# Shaping a minibinder against a GNAT family acetyltransferase

## The starting design and how it sits

The starting design is a 75-residue minibinder that presents a helix and a small β-sheet to its target, a GNAT family acetyltransferase from Bacillales. The binding effects described here, like the structures behind them, come from computation and have not been measured.

Target sequence: MKITLEMAVASDAAAILAMQKSAFLPLLKKYQDSATNPANETLERVLGRISGPGSFYYKIMAQEKMVGAIRIKSDRDCQFWVSPLFVDPLFQGLGIAGRAMKLTELLHAEAATWELATILEEEGNCRFYEKLGYRTTGVSEQLNDRATLGYFKKIATGVDK

Starting binder: MSRAELLFKMIKRALKNAYRGKRKSKEYKELMRSLKYQYYHKEDIIKVEFPYEGKRITVRFDLKKEKITIEESDL

Structure prediction before any mutation:
Amino acid sequence: MKITLEMAVASDAAAILAMQKSAFLPLLKKYQDSATNPANETLERVLGRISGPGSFYYKIMAQEKMVGAIRIKSDRDCQFWVSPLFVDPLFQGLGIAGRAMKLTELLHAEAATWELATILEEEGNCRFYEKLGYRTTGVSEQLNDRATLGYFKKIATGVDK
Amino acid sequence: MSRAELLFKMIKRALKNAYRGKRKSKEYKELMRSLKYQYYHKEDIIKVEFPYEGKRITVRFDLKKEKITIEESDL
């Protein structure tokens, strides 16, 4: 199955938002992390991420159909933050998110580090990132009695042995 | 440096990073020796295509729209 990353444009924002809400709603229900959960995203915020400086929002295409999205944001010292990453619930379990992560990292070789945060109690997601070479930084933030937000980092190859 | 050269240098750096610990392999050496970009004048598009991890990777940069795409497909 062919996977393509395409830059999002403003006219994509509504479809991206709808899929983002669908993809994250189950986690919001499970962990009740209302302040940080991407299911609570707004259209204005998606539009800003599509057009904002240092922000690269990609649609994940399977053939010619959008099946997910990945957005990264560059910061000081070539630090790249991944937020959000999601796949349409109907297309999950097919390895698409991992392929998109690898393609994104390949496309942005200027990155010194790749960083993200995810709920530690959602162990499958943690294992997913660990298989891609991410490791916990040891920094975490308890969101509530159900959910702890953990920070993960991958040092880009050739940076800091 | 032209936009084509910048894209190409970025891809070469990415491949070098991806083959860390494997840069003496025949696969890596042949890849880096054969790697090139193609410029399509009518479309104003730069393309770099290469095999990676058993797949075909195609990177396109549309110079008019300033858009980049990266595609993974079967060999």

The binder's third strand runs alongside the target's first, with backbone hydrogen bonds from binder Ile70 to target Leu5 and from binder Glu72 to target Ile3. Binder Glu71 and Glu72 form salt bridges with target Lys2 and Arg99, respectively. The binder's first helix lies against target Leu106 and Leu107, near the end of a helix, and also reaches the target's loop residues Ala109 and Thr157.

Each trial makes one edit to the parent, meaning the best design up to that point.

## The second strand and the loop after the first helix

Trial 1 is Arg60Lys, in the binder's second strand, where the arginine makes no lasting contact with the target. The binder bearing this edit is predicted to hold the target about as well as the parent, which stays in place. Lysine makes no lasting contact either, although binder Glu72 adds a backbone hydrogen bond to target Arg99. Exchanging two positive residues away from the interface probably changes little.

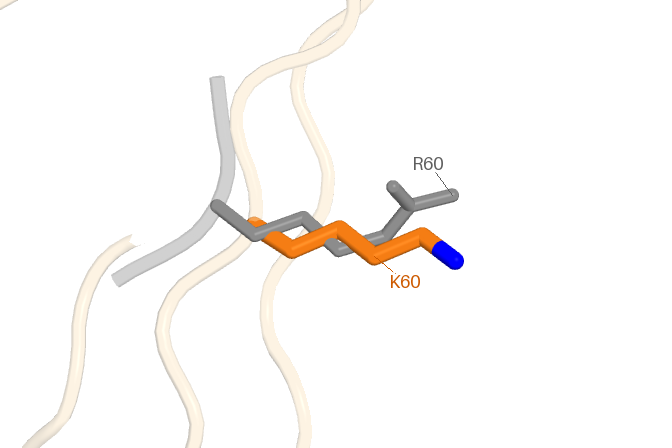
Arg60Lys, with the old side chain in gray and the new in orange; target residues, blue in these close-ups, are too distant to appear here. Throughout, dashed lines are the polar contacts of just the one model drawn; the text goes by what most predictions agree on, which may be fewer bonds.

Trial 2, Arg20Pro, replaces a loop residue that rests against target Thr157. By the prediction, this variant may well bind less tightly than the parent, and it is set aside. Proline only grazes Thr157, while binder Tyr52 comes to touch target Leu106. The short ring probably cannot match the reach of arginine, and it may also constrain the loop.

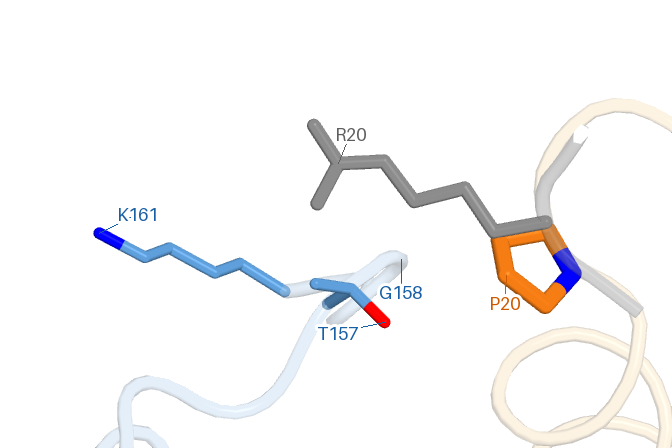
Arg20Pro near target Thr157, Gly158 and Lys161.

Trial 3, Val59Ala, shortens a second-strand residue that just brushes target Leu107. Computed binding is lower, so valine remains. Alanine loses that slight contact, though binder Glu72 engages target Arg99 more closely. Valine suits β-strands better than alanine does, and its loss may loosen the sheet behind the interface.

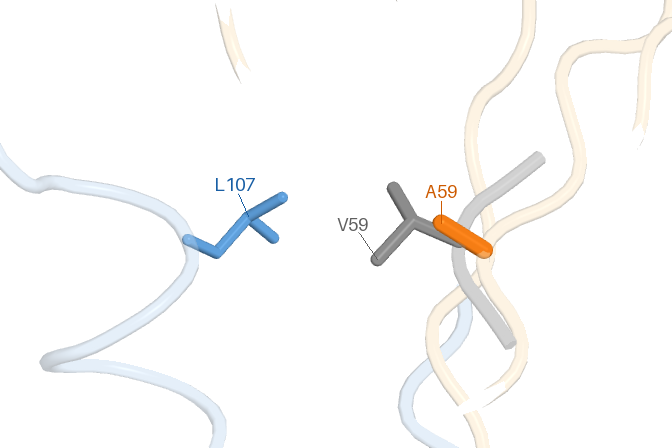
Val59Ala beside target Leu107.

## The paired strand and the neighboring helix

Trial 4 is Ile70Met. Besides pairing with the backbone of target Leu5, the isoleucine nestles among the side chains of Leu5, Leu103 and Leu107. Against the parent, the variant's modelled binding is judged far worse, and the edit is dropped. No reliable bound arrangement emerges, so there are no new contacts to inspect. Both residues are hydrophobic, which suggests that the site depends on isoleucine's compact, branched shape and its preference for strands.

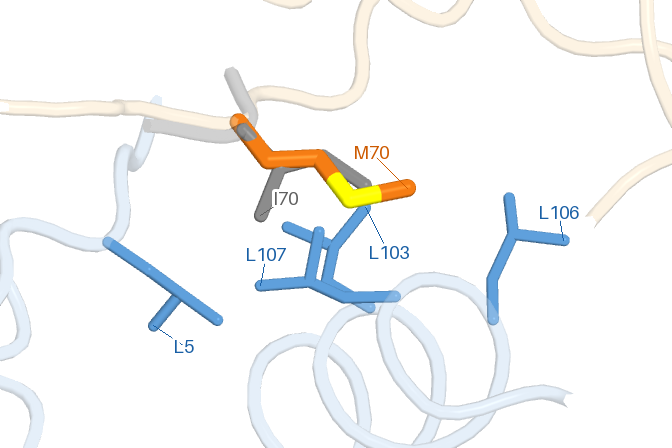
Ile70Met among target Leu5, Leu103, Leu106 and Leu107.

Trial 5, Ala14Pro, alters a first-helix residue that lies against target Leu106. The edit is expected to weaken binding and is not kept. Proline touches target Ala109 instead, and binder Arg20 gains a salt bridge with target Asp160. Lacking a backbone NH, proline probably distorts the helix and shifts this position off the leucine.

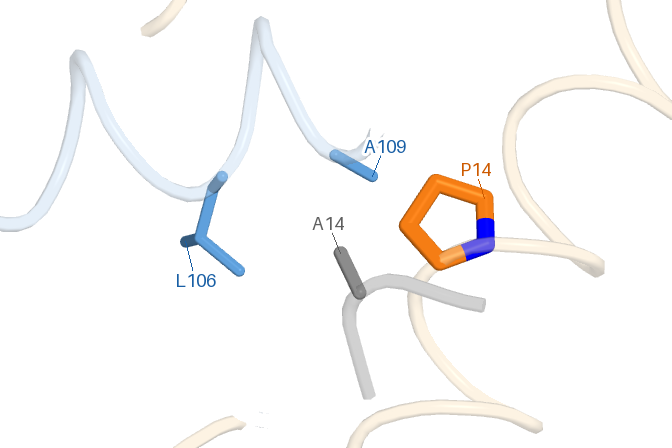
Ala14Pro with target Leu106 and Ala109.

Trial 6 is Glu71His. This third-strand glutamate lies against target Lys2 and Thr4, forming a salt bridge with the first and a hydrogen bond with the second. The prediction is that histidine strongly disfavors complex formation, so glutamate stays. The variant cannot be placed on the target with confidence. A mostly neutral ring would give up the charge pairing and might also miss the threonine.

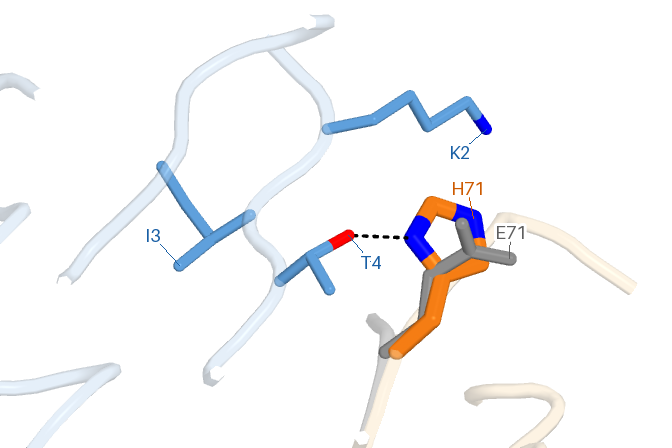
Glu71His opposite target Lys2, Ile3 and Thr4.

## The first helix

Trial 7, Leu15Phe, enlarges a helix residue with no persistent target contact. The binder bearing it is predicted to hold the target less well than the parent, and leucine is retained. Phenylalanine also stays clear of the target. Elsewhere, binder Tyr52 replaces Phe50 against target Leu106, and binder Ser73 leaves target Lys2. The effect seems indirect, perhaps arising from repacking within the binder.

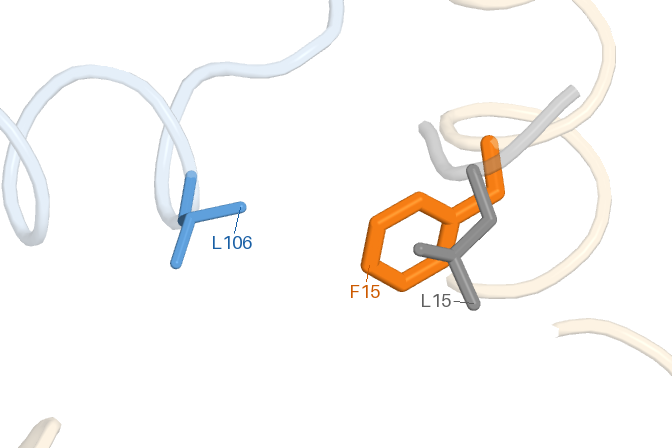
Leu15Phe and target Leu106, with the old binder superimposed on the new pose.

Trial 8, Leu7Phe, makes the same exchange earlier in the helix, where the leucine likewise has no persistent target contact. In the model, this variant may well bind more tightly, and it becomes the parent. Phe7 shows no steady contact of its own here, but binder Asn17 now meets target Ala109 and binder Tyr52 meets target Leu106. The ring may adjust how the helix sits. The Tyr52 contact cannot explain the gain alone, since it also appears in variants predicted to bind less well.

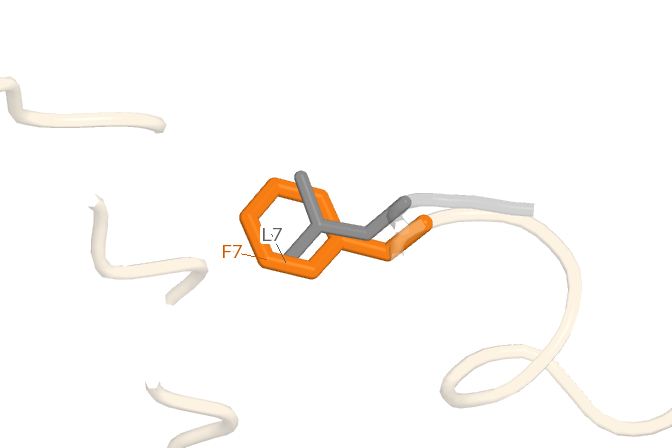
Leu7Phe, with the old binder superimposed on the new pose and no target residue near enough to show.

Trial 9 is Ala14Val. In the current parent, the alanine only skims target Leu106 and Ala109. For this edit, computed binding is higher, and Val14 joins Phe7 in the new parent. Valine sits against both Leu106 and Leu107 of the target. Its two additional methyl groups plausibly fill space that alanine leaves open, without removing a backbone hydrogen bond as proline does.

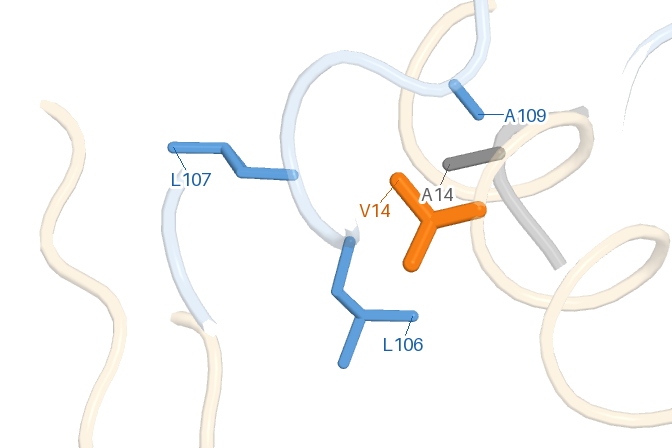
Ala14Val facing target Leu106, Leu107 and Ala109.

Trial 10, Val14Tyr, puts a much larger residue in place of the valine that touches those two leucines. Its predicted binding is judged far worse than the parent's, so valine stays. Tyrosine contacts target Leu107 and Ala109 and hydrogen bonds to the Leu107 backbone, while binder Arg20 bonds to the backbone of target Val159. However, binder Ile68 and Ile70 both lose Leu107, and binder Tyr52 loses Leu106. The ring appears to wedge the hydrophobic surfaces apart, at a cost that new hydrogen bonds do not repay.

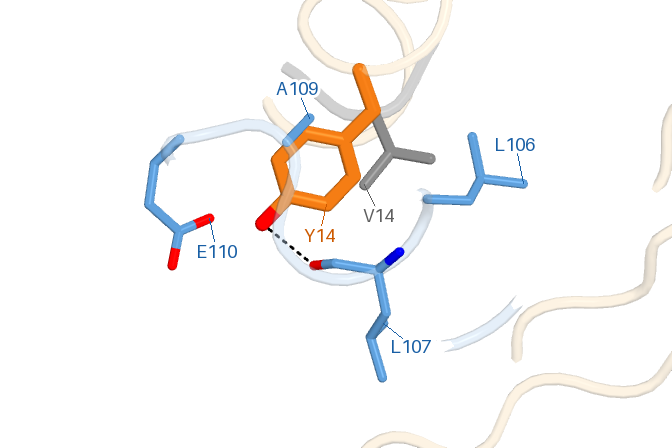
Val14Tyr with target Leu106, Leu107, Ala109 and Glu110.

## The outer strands of the sheet

Trial 11, Phe50Tyr, adds a hydroxyl to a first-strand residue that touches target Leu106 in the starting design but has no stable target contact in this parent. The edit is expected to weaken binding greatly and is discarded. The calculation yields no trustworthy complex, and the contacts do not explain why. One possibility is that the polar group disturbs a hydrophobic environment within the binder.

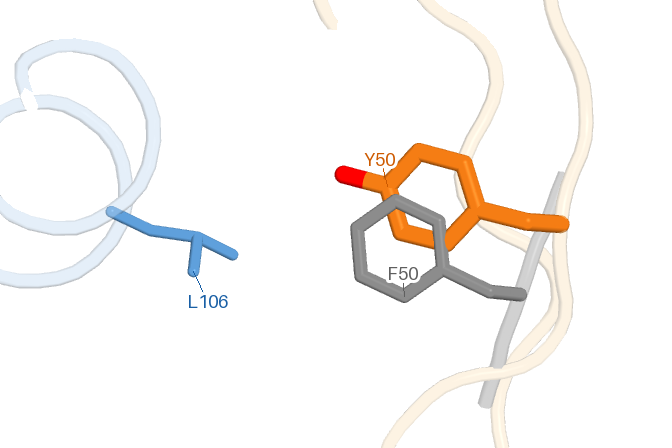
Phe50Tyr near target Leu106, with the variant overlaid on the earlier design's pose.

Trial 12 is Glu72Arg. The glutamate pairs with the backbone of target Ile3, touches Leu103 and forms a salt bridge with Arg99. According to the model, the edit likely disfavors complex formation by a wide margin, and the parent is unchanged. Again, no dependable binding arrangement is found. Reversing the charge would turn attraction to Arg99 into repulsion, in a region where binder Lys55 already brings a positive charge close.

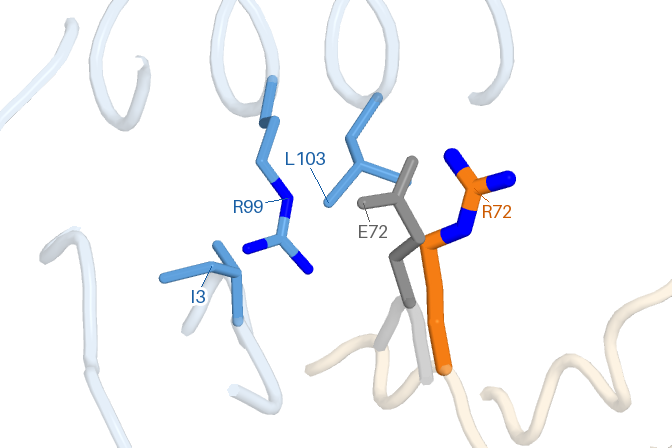
Glu72Arg with target Ile3, Arg99 and Leu103, the variant overlaid on the earlier design's pose.

Trial 13, Ser73Trp, changes the next residue along the strand, which rests on target Lys2. The binder bearing tryptophan is predicted to hold the target about as well as the parent, so serine is kept. Tryptophan also rests on Lys2, and binder Glu72 adds packing against target Arg99. This peripheral position seems to have room for bulk but little use for it.

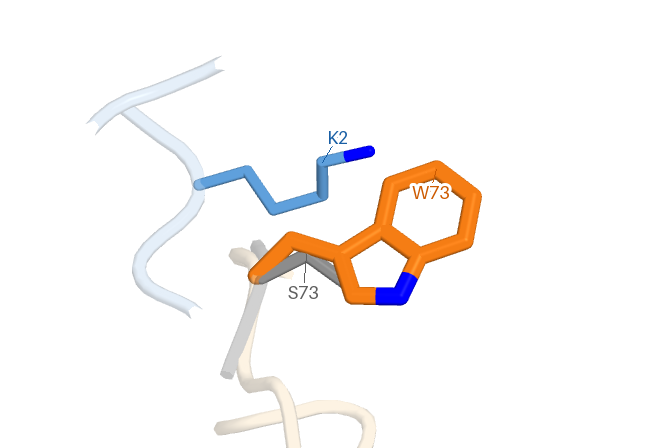
Ser73Trp next to target Lys2.

Trial 14, Phe50Leu, returns to the first-strand phenylalanine, still without a stable target contact. In the prediction, this variant may well bind as tightly as the parent, which it does not replace. Leucine stays off the target too, while binder Leu6 picks up target Phe56. Set beside the tyrosine result, this suggests that position 50 needs a nonpolar side chain, though not necessarily an aromatic one.

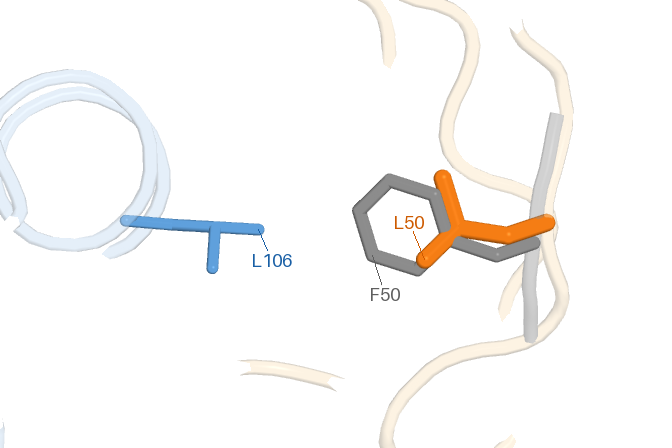
Phe50Leu near target Leu106.

## The end of the first helix and the first strand

Trial 15 is Asn17Lys. In this parent, the asparagine makes only glancing contact with target Leu106, Ala109, Thr157 and Gly158. With lysine, computed binding is higher, and the edit is carried forward with Phe7 and Val14. Lys17 settles against Leu106 and Ala109. No salt bridge appears, so the benefit probably comes from its long hydrocarbon stem and perhaps its better fit to a helical backbone.

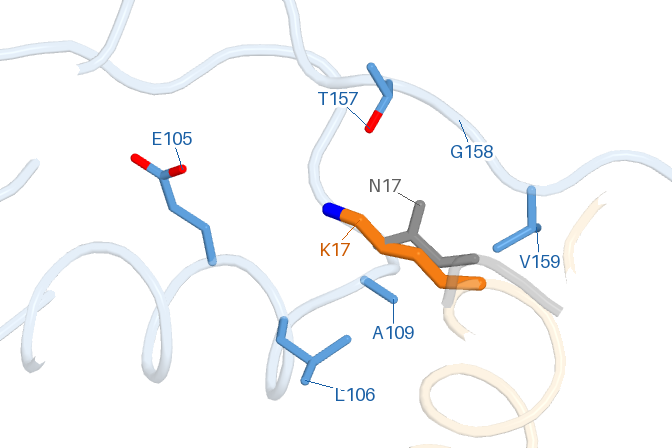
Asn17Lys amid target Glu105, Leu106, Ala109 and Thr157 to Val159.

Trial 16, Lys17Gln, replaces the lysine lying on Leu106 and Ala109 with a shorter, neutral residue. Modelled binding is judged worse than the parent's, and lysine remains. Glutamine keeps target Leu106 but trades Ala109 for Gly158. Since glutamine also suits helices, the three residues tried here point more toward lysine's nonpolar reach, or possibly its charge, than toward helix preference alone.

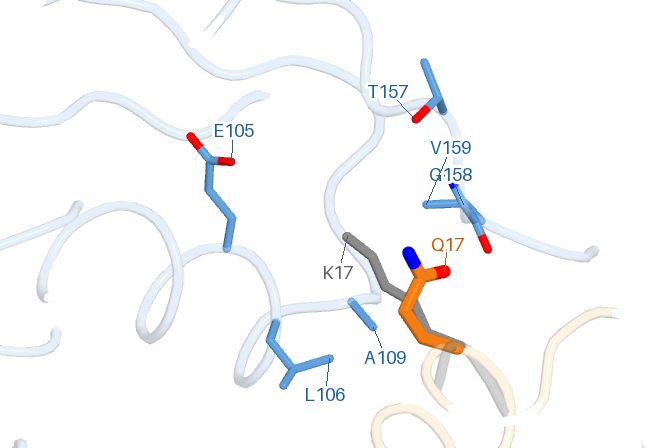
Lys17Gln amid target Glu105, Leu106, Ala109 and Thr157 to Val159.

Trial 17, Pro51Val, changes a first-strand residue with no sustained target contact. The edit is expected to leave binding essentially as it is, and proline is retained. Valine makes no sustained contact either, consistent with a position that contributes little to recognition.

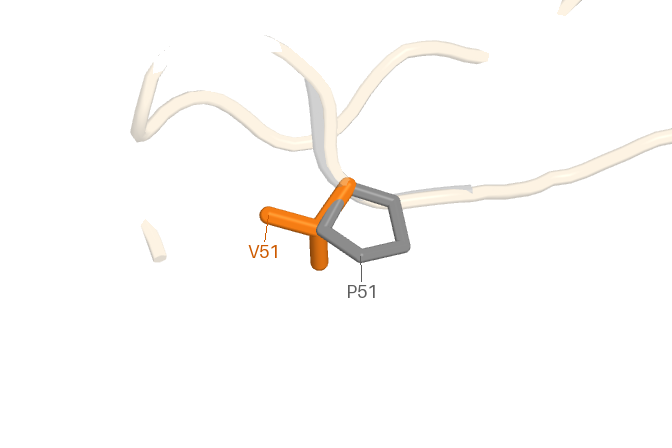
Pro51Val, with no target residue close enough to be shown.

## What the target wants from a binder

The best design overall carries Leu7Phe + Ala14Val + Asn17Lys. Its interface is modelled with confidence, and its predicted binding is far better than that of the starting design. In this complex, binder Phe7 does touch target Met7, and binder Lys67 forms a salt bridge with target Glu6.

Final binder: MSRAELFFKMIKRVLKKAYRGKRKSKEYKELMRSLKYQYYHKEDIIKVEFPYEGKRITVRFDLKKEKITIEESDL

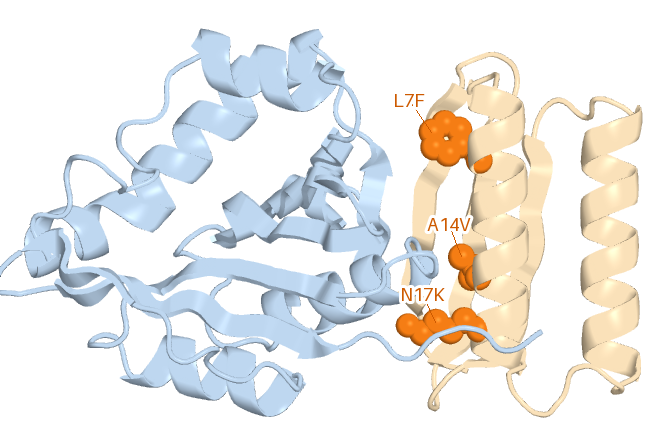
The final complex, with the target in pale blue, the binder in pale orange and the side chains that differ from the start as orange spheres.

The predictions favor a binder that pairs a strand with target Ile3 to Leu5 and closely covers the hydrophobic patch of Leu103, Leu106 and Leu107. On that binder strand, they favor branched, nonpolar isoleucine at position 70, followed by glutamates at 71 and 72 to complement target Lys2 and Arg99. On the helix, they favor a modest hydrophobic residue such as valine at 14, lysine at 17 to span target Leu106 and Ala109, and phenylalanine at 7. Behind the interface, they favor keeping Val59 and a nonpolar residue at 50, while positions 51, 60 and 73 tolerate the replacements tried.

The same predictions argue against methionine at binder position 70, loss or reversal of charge at 71 and 72, proline at 14 or 20, tyrosine at 14 or 50, and phenylalanine at 15.